The binder covered a patch of bacterial aspartate 1-decarboxylase made up of a helix, a strand near the C terminus and the tail that follows it. The binder was a nanobody of 124 residues, numbered here sequentially rather than by an antibody scheme. All structures and effects on binding were computed, and none was measured.

Target sequence: MFRVMCKSKITGASITDKKLYYDGSIGIDKRVIELADILPGEQVHVLNVNNGERFTTYVIEEAPNSGKIILYGPAARMGEEGDELVILSYCMLSPEKCEKFKYKVARLSKQNKIFRAK

Starting nanobody: ELQLVESGGGLVQAGGSLTVSCAASGRTLSDNAMGWSRQAPGKERELVAGIYRKGITDYADSVKGRFTISRDNAKNTLYLQMNSLKPEDTAMYYCAAPGEGGTTLDLDDENAYWGQGTQVTVSG

Backbone model:
Amino acid sequence: MFRVMCKSKITGASITDKKLYYDGSIGIDKRVIELADILPGEQVHVLNVNNGERFTTYVIEEAPNSGKIILYGPAARMGEEGDELVILSYCMLSPEKCEKFKYKVARLSKQNKIFRAK
Amino acid sequence: ELQLVESGGGLVQAGGSLTVSCAASGRTLSDNAMGWSRQAPGKERELVAGIYRKGITDYADSVKGRFTISRDNAKNTLYLQMNSLKPEDTAMYYCAAPGEGGTTLDLDDENAYWGQGTQVTVSG
Repeated sequence: MFRVMCKSKITGASITDKKLYYDGSIGIDKRVIELADILPGEQVHVLNVNNGERFTTYVIEEAPNSGKIILYGPAARMGEEGDELVILSYCMLSPEKCEKFKYKVARLSKQNKIFRAK
Repeated sequence: ELQLVESGGGLVQAGGSLTVSCAASGRTLSDNAMGWSRQAPGKERELVAGIYRKGITDYADSVKGRFTISRDNAKNTLYLQMNSLKPEDTAMYYCAAPGEGGTTLDLDDENAYWGQGTQVTVSG
């Protein structure tokens, strides 16, 4: 038996752009997904704080430190620029590994920055 | 529970160097974000340096090129090497870490852990 456990969470994220006429995915700043322990191509569950929408897609890289979070293709219908997102990835763990498992959290600041001095 | 204890602060002349350190206990640092913030009297807190997963580092523009953040996972200790110190660097320096599992550091995170601070005073 395996349990599906949250592995990574990105919070404080804001949509920066949407491109409806592309194949569906979510583009995320490479530095952000590196900190969140999310790989390009990894499945993510995206939750929109502003409108309550929830959808599943896969991640592609955007330029590191660009602050970009972009909804591509059908995902573009699921939010607007400036909407706040929670982005989750999951893993499958055996029951004995679940007890001490701790998911990783990347909390973004204004403009999707990892580092903000003030 | 994570505890952070800073040390190594002191008085130094402008242009000098100083290393402050932060000993952590209760949690292993190796895959977490850690950082240094500072607060001068009458000023807002400023995050001056961060170290992240995979050795990624970042610095405030005011210290970039002069300060170097590092950590020693075997000693569970975070360091800030401060070179070319200026009177404007005078502040209380605080070690910081996010809540468990945190891979970023934000001054506004109410779940963050902070040390008691170590005073750095730059004369001249």

In the starting model, CDR3 residues G101, T103 and T104 hydrogen-bonded to the target strand at V105 and R107, while nearby aspartates paired with target R107 and R116. In CDR2, Y52 lay against target L35 and I114, and R53 formed a salt bridge with target D37. Framework residues E46 and L47 met the tail.

The edit G102I, in CDR3, improved the modelled interface. Glycine had only grazed target V105, whereas isoleucine rested against target R107, whose long side chain can offer a nonpolar surface. Binder Y52 also gained a hydrogen bond to the backbone of target I114. This variant became the current lead.

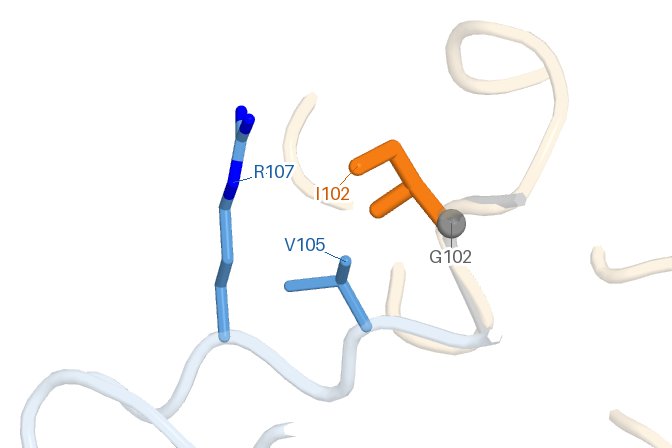
G102I beside target V105 and R107, with the old side chain gray, the new one orange and target residues blue. Throughout, dashed lines are the polar contacts of just the one model drawn; the discussion ignores those that don't recur across predictions.

Predicted affinity decreased with the CDR2 edits Y52V and Y59R. Valine kept target L35 and reached F115, but gave up the tyrosine's packing and hydrogen bond with target I114. Position 59 had little contact in either form. Binder L47 and R53 also lost hydrogen bonds to the target backbone.

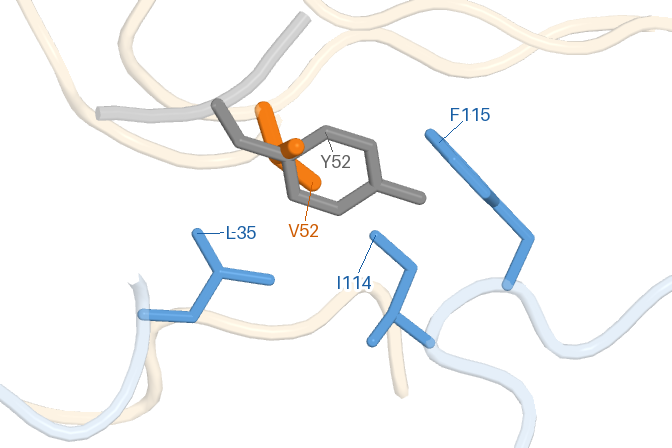
Y52V with target L35, I114 and F115.

Y52A with D58E, also in CDR2, was predicted to weaken binding. Alanine touched target F115 in place of L35 and I114, while position 58 stayed against F115. Losing the bridge between helix and tail was a plausible cause, although the edits were not separated.

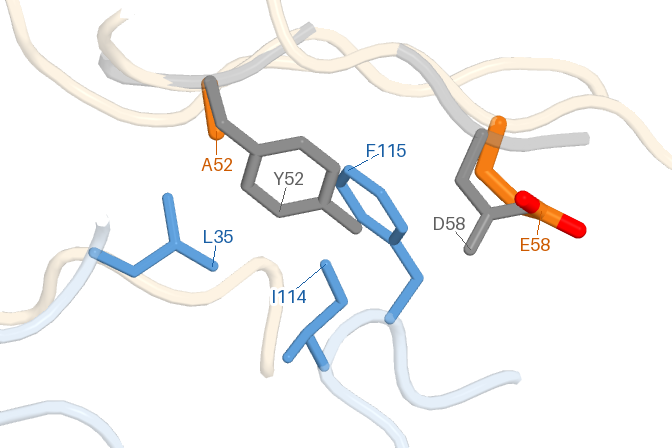
Y52A and D58E with target L35, I114 and F115.

When T104V, D106Y and D109E were combined in CDR3, the modelled interface deteriorated sharply. Valine, lacking threonine's hydroxyl, lost the hydrogen bond to the backbone of target R107 and retained only target A106. Tyrosine could not replace the salt bridges from D106 to target R107 and R116, and E109 let go of R107. The combined loss of polar pairing probably mattered.

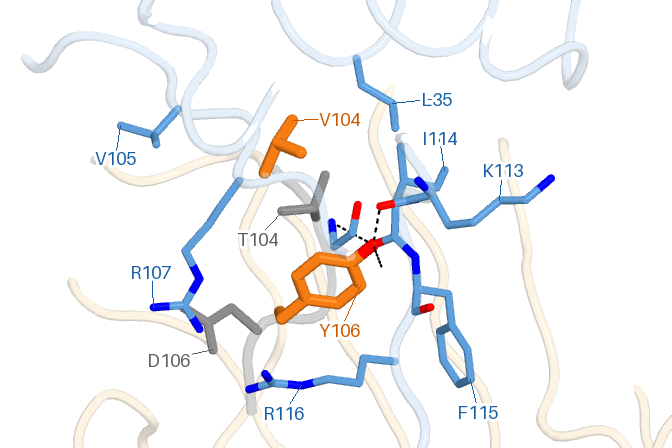
T104V and D106Y near target R107, I114 and R116.

G50I, in CDR2, left predicted affinity about the same. Isoleucine made fuller contact with target F115, but binder T104 and D106 lost contacts with target R107, perhaps offsetting the gain. The edit was not kept.

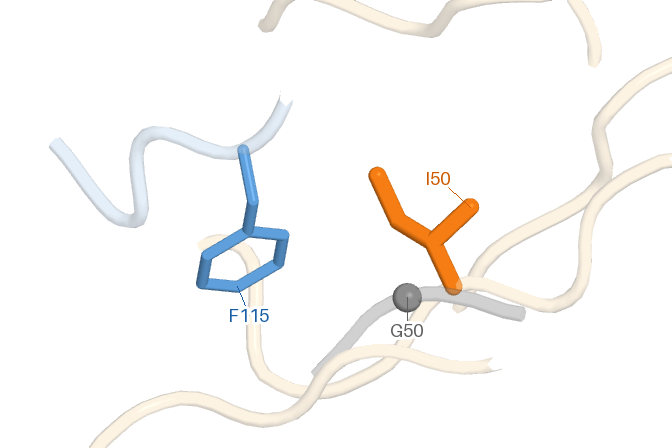
G50I beside target F115.

Pairing D58E with T103L increased predicted affinity, and both edits entered the current lead. Leucine gave up threonine's side-chain hydrogen bonds but preserved the main-chain bond to target V105, and it nestled among target L35, K104, V105 and A106. This suggested that the junction of helix and strand suited a larger nonpolar group. E58 added target I114 to its contact with F115, so either edit may have contributed.

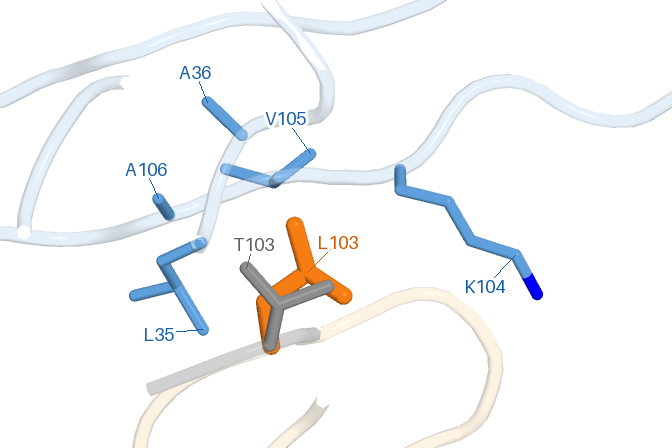
T103L among target L35, A36, K104, V105 and A106.

With N32D, in CDR1, the modelled interface was essentially unchanged. Neither asparagine nor aspartate made lasting contact with the target, and the current lead was retained.

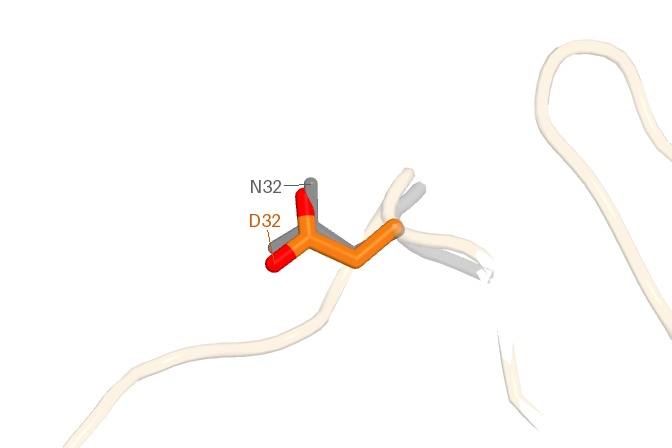
N32D, with no target residue close enough to draw.

Y52L was predicted to weaken binding greatly. Leucine touched target L35 and I114 just as tyrosine had, so the local contacts did not explain the result. Losses elsewhere may have mattered: binder E46 no longer lay against target K118, nor R53 against target D37, and L47 lost its backbone bond to target A117.

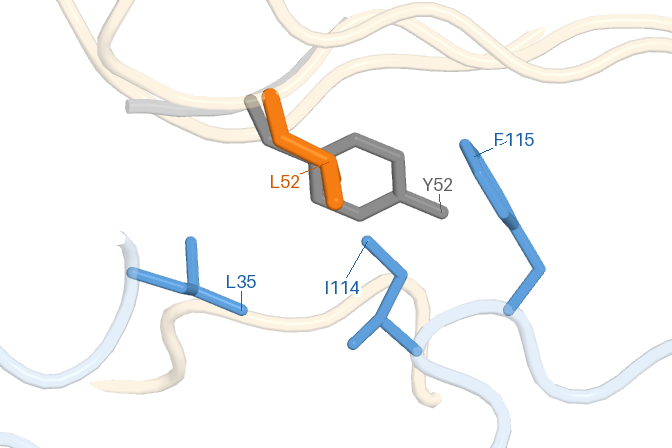
Y52L with target L35, I114 and F115.

Combining Y52L with the CDR3 edit E110P caused a large decrease in predicted affinity. Position 52 kept its partners, and position 110 had no stable contact before or after. Binder E46 lost its packing against target K118, but the contacts offered little further explanation.

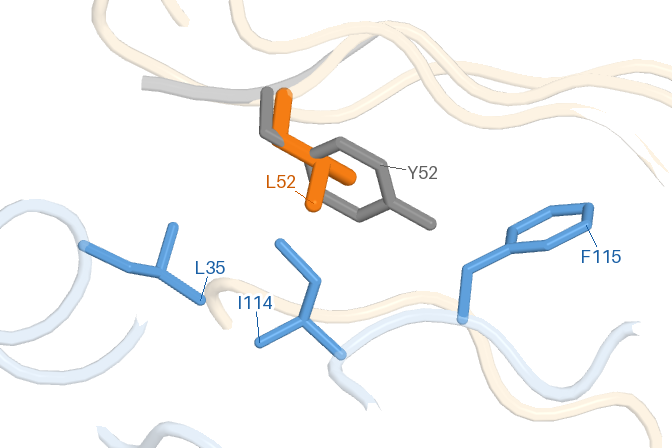
Y52L in the paired variant, near target L35, I114 and F115.

After the edit L103R, the modelled interface deteriorated severely, and the nanobody could not be placed reliably. Leucine had occupied the space between target L35 and the strand. A long, charged side chain probably fitted poorly there, especially beside the positive charge of target K104.

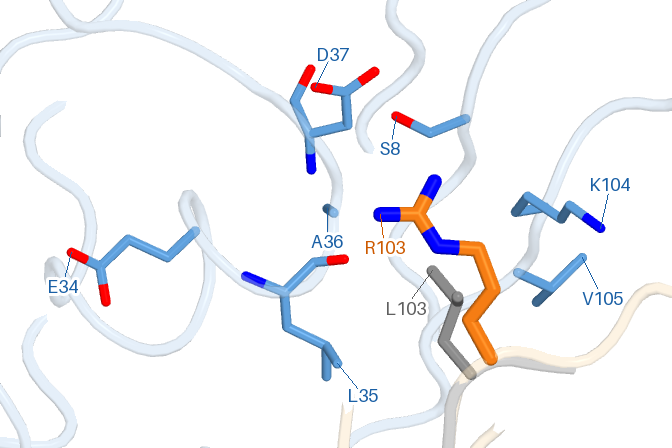
L103R laid onto the earlier pose, near target L35, D37, K104 and V105.

The variant carrying I56R, G101P and D108I had far lower predicted affinity and no dependable pose. In the current lead, I56 touched target R31, G101 bonded to the backbone of target V105, and D108 had no regular partner. Proline could have disturbed the backbone pairing and arginine could have repelled R31, but neither effect was isolated.

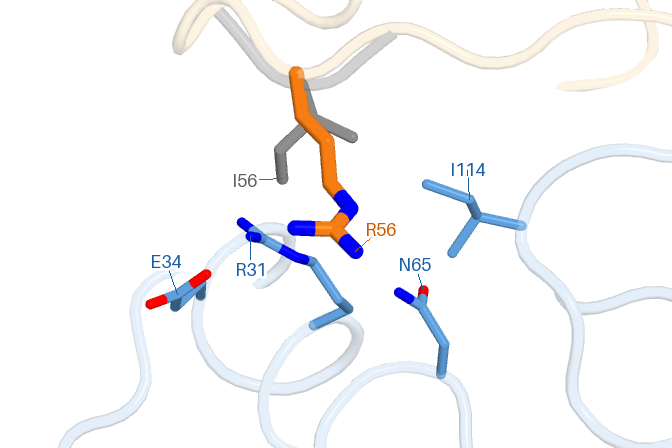
I56R laid onto the earlier pose, near target R31, E34, N65 and I114.

Y52V on its own was predicted to weaken binding substantially. Valine again exchanged target I114 for F115. Binder L105 gained a backbone bond to target I114, but E46 and L47 lost contacts farther along the tail, suggesting that position 52 influenced how the whole tail was held.

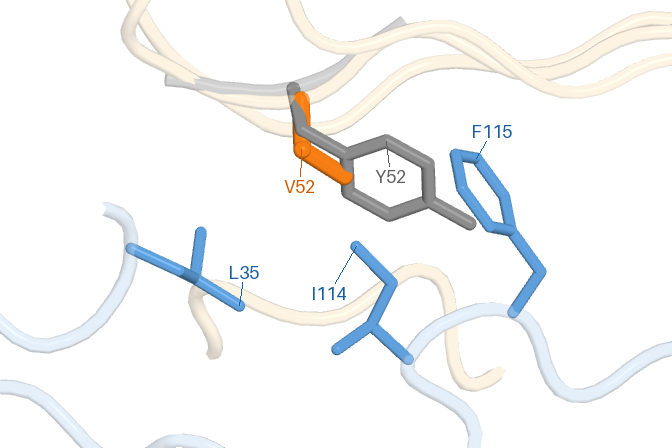
Y52V beside target L35, I114 and F115.

P98A, in CDR3, made no appreciable difference to predicted affinity and was not carried forward. Neither residue engaged the target. Among the changes elsewhere, binder D108 gained a salt bridge to target R116 while I102 lost contact with target R107.

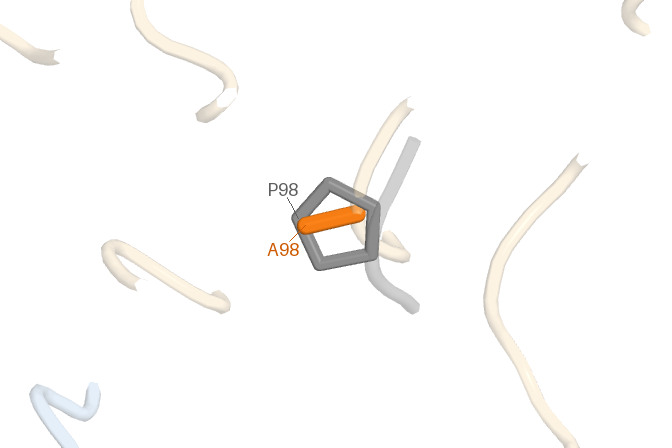
P98A, with no target residue within drawing range.

Together, Y52R, G101Q and T104M made the modelled interface deteriorate markedly, leaving the pose uncertain. The edits put a charge where tyrosine had met nonpolar target L35 and I114, replaced a flexible glycine at the strand, and removed the hydroxyl that bonded to the backbone of target R107. Any of these could have been responsible.

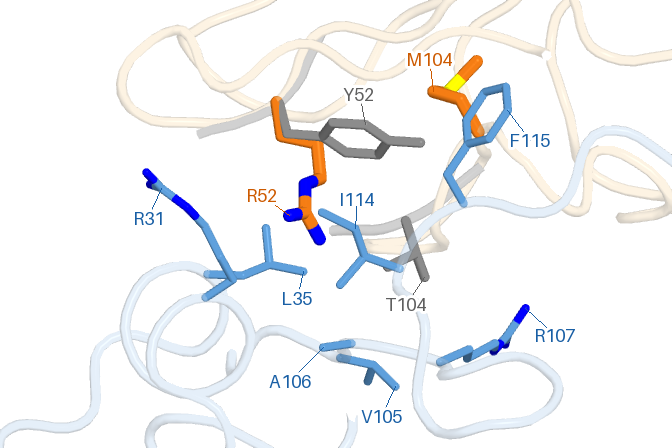
T104M and Y52R laid onto the earlier pose, near target L35, R107 and I114.

For Y52G, I102V and L103K, predicted affinity decreased steeply and no trustworthy pose emerged. Lysine may have been as unsuitable at position 103 as arginine. However, the variant also removed the side chain facing target L35 and I114 and shortened the one facing target V105 and R107.

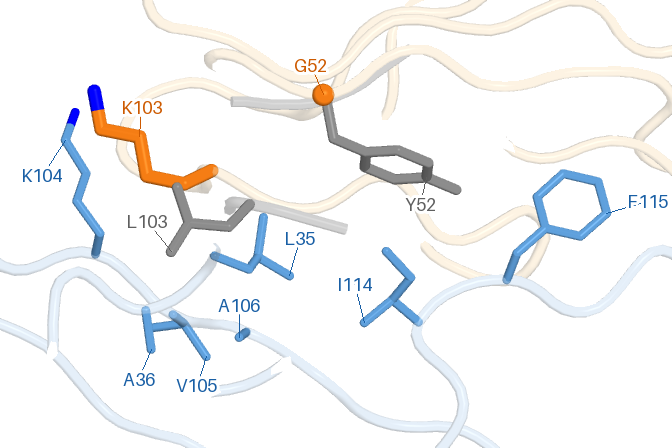
L103K and Y52G laid onto the earlier pose, near target L35, K104 and I114.

L103V with T104G was predicted to weaken binding considerably. Valine retained leucine's partners, but glycine lost threonine's hold on target A106, R107 and I114. The nanobody shifted, and its L47 parted from target A117. The contacts pointed toward position 104, without excluding a cost from the smaller valine.

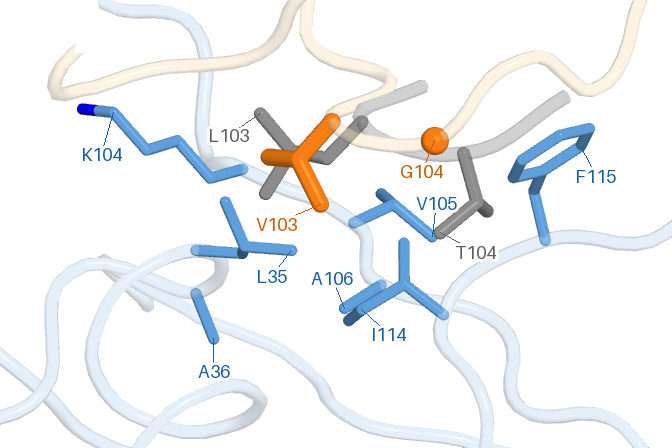
L103V and T104G near target L35, V105, A106 and I114.

With Y52L, L107I and A112L, the modelled interface improved, and all three edits passed into the current lead. L52 still met target L35 and I114, and position 112 in CDR3 had no steady partner. Binder L107 had only brushed target A117, whereas I107 lay against A117 and K118 and paired its backbone with target R116. Binder L105 also gained backbone bonds to target I114 and R116. Because Y52L alone had been harmful, the benefit probably depended on one or both CDR3 edits. Isoleucine's preference for an extended backbone may have helped the loop align with the tail.

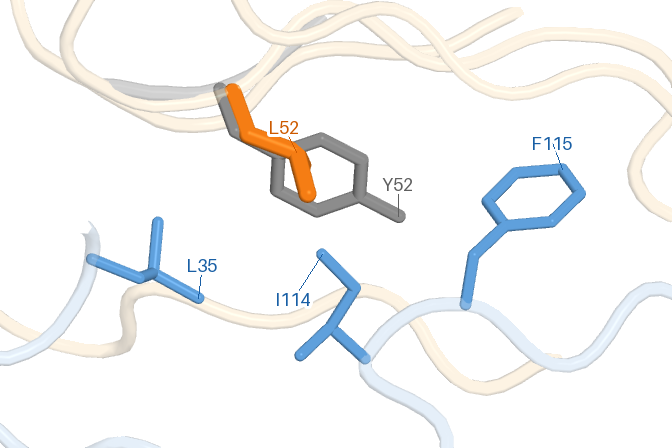
Y52L in the triple variant, near target L35, I114 and F115.

The edits L103S, T104W and D108Q brought a large decrease in predicted affinity. Serine kept target L35 and a hydrogen bond to V105 but lost leucine's packing along the strand. Tryptophan held on to target R107 and I114 but not A106, and neutral glutamine forfeited the salt bridge to target R116. Binder L52 and R53 also lost helix contacts, so the cost could not be assigned to one edit.

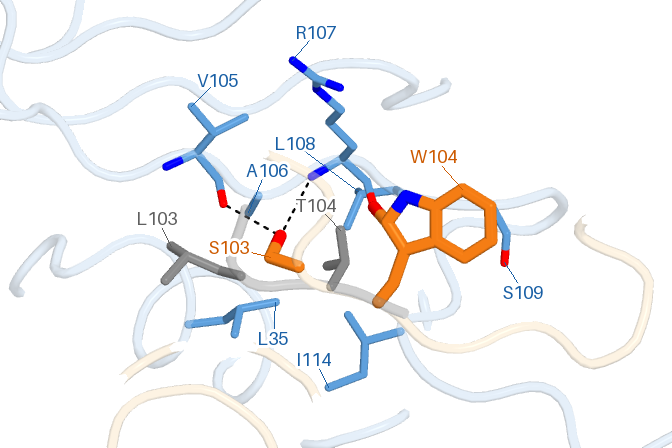
L103S and T104W near target L35, V105, A106, R107 and I114.

The best design overall carried Y52L, D58E, G102I, T103L, L107I and A112L. Its interface was modelled with confidence, and it was predicted to bind far better than the starting nanobody.

Final nanobody: ELQLVESGGGLVQAGGSLTVSCAASGRTLSDNAMGWSRQAPGKERELVAGILRKGITEYADSVKGRFTISRDNAKNTLYLQMNSLKPEDTAMYYCAAPGEGILTLDIDDENLYWGQGTQVTVSG

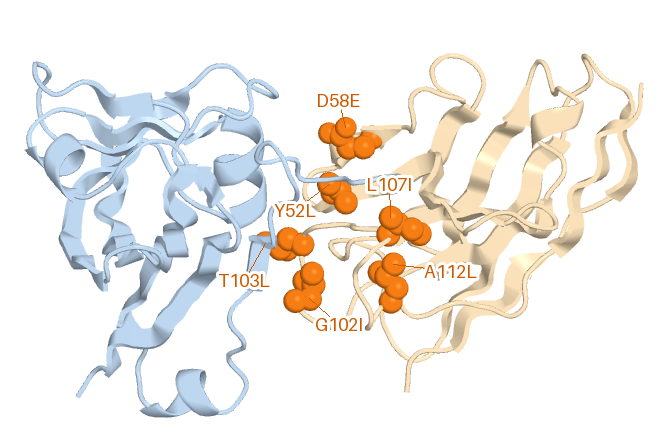
The final complex, with the target pale blue, the binder pale orange and side chains that differ from the start as orange spheres.

The predictions favored a binder whose CDR3 paired its backbone with both the target strand and the tail, through positions 101 and 103 at target V105 and positions 105 and 107 at target I114 and R116. The preferred loop had nonpolar side chains at I102, L103, L105 and I107, a small hydroxyl-bearing residue at 104, and acidic residues at 106 and 108 facing target R116. Around it, binder R53 paired with target D37, while E46, L47 and E58 held the tail. Position 52 did best with a bulky side chain spanning target L35 and I114, although leucine was favored only alongside L107I and A112L. The predictions disfavored a positive charge at 103 and small residues at 52, as well as every combination that replaced T104 or G101 or removed the charge at 106 or 108.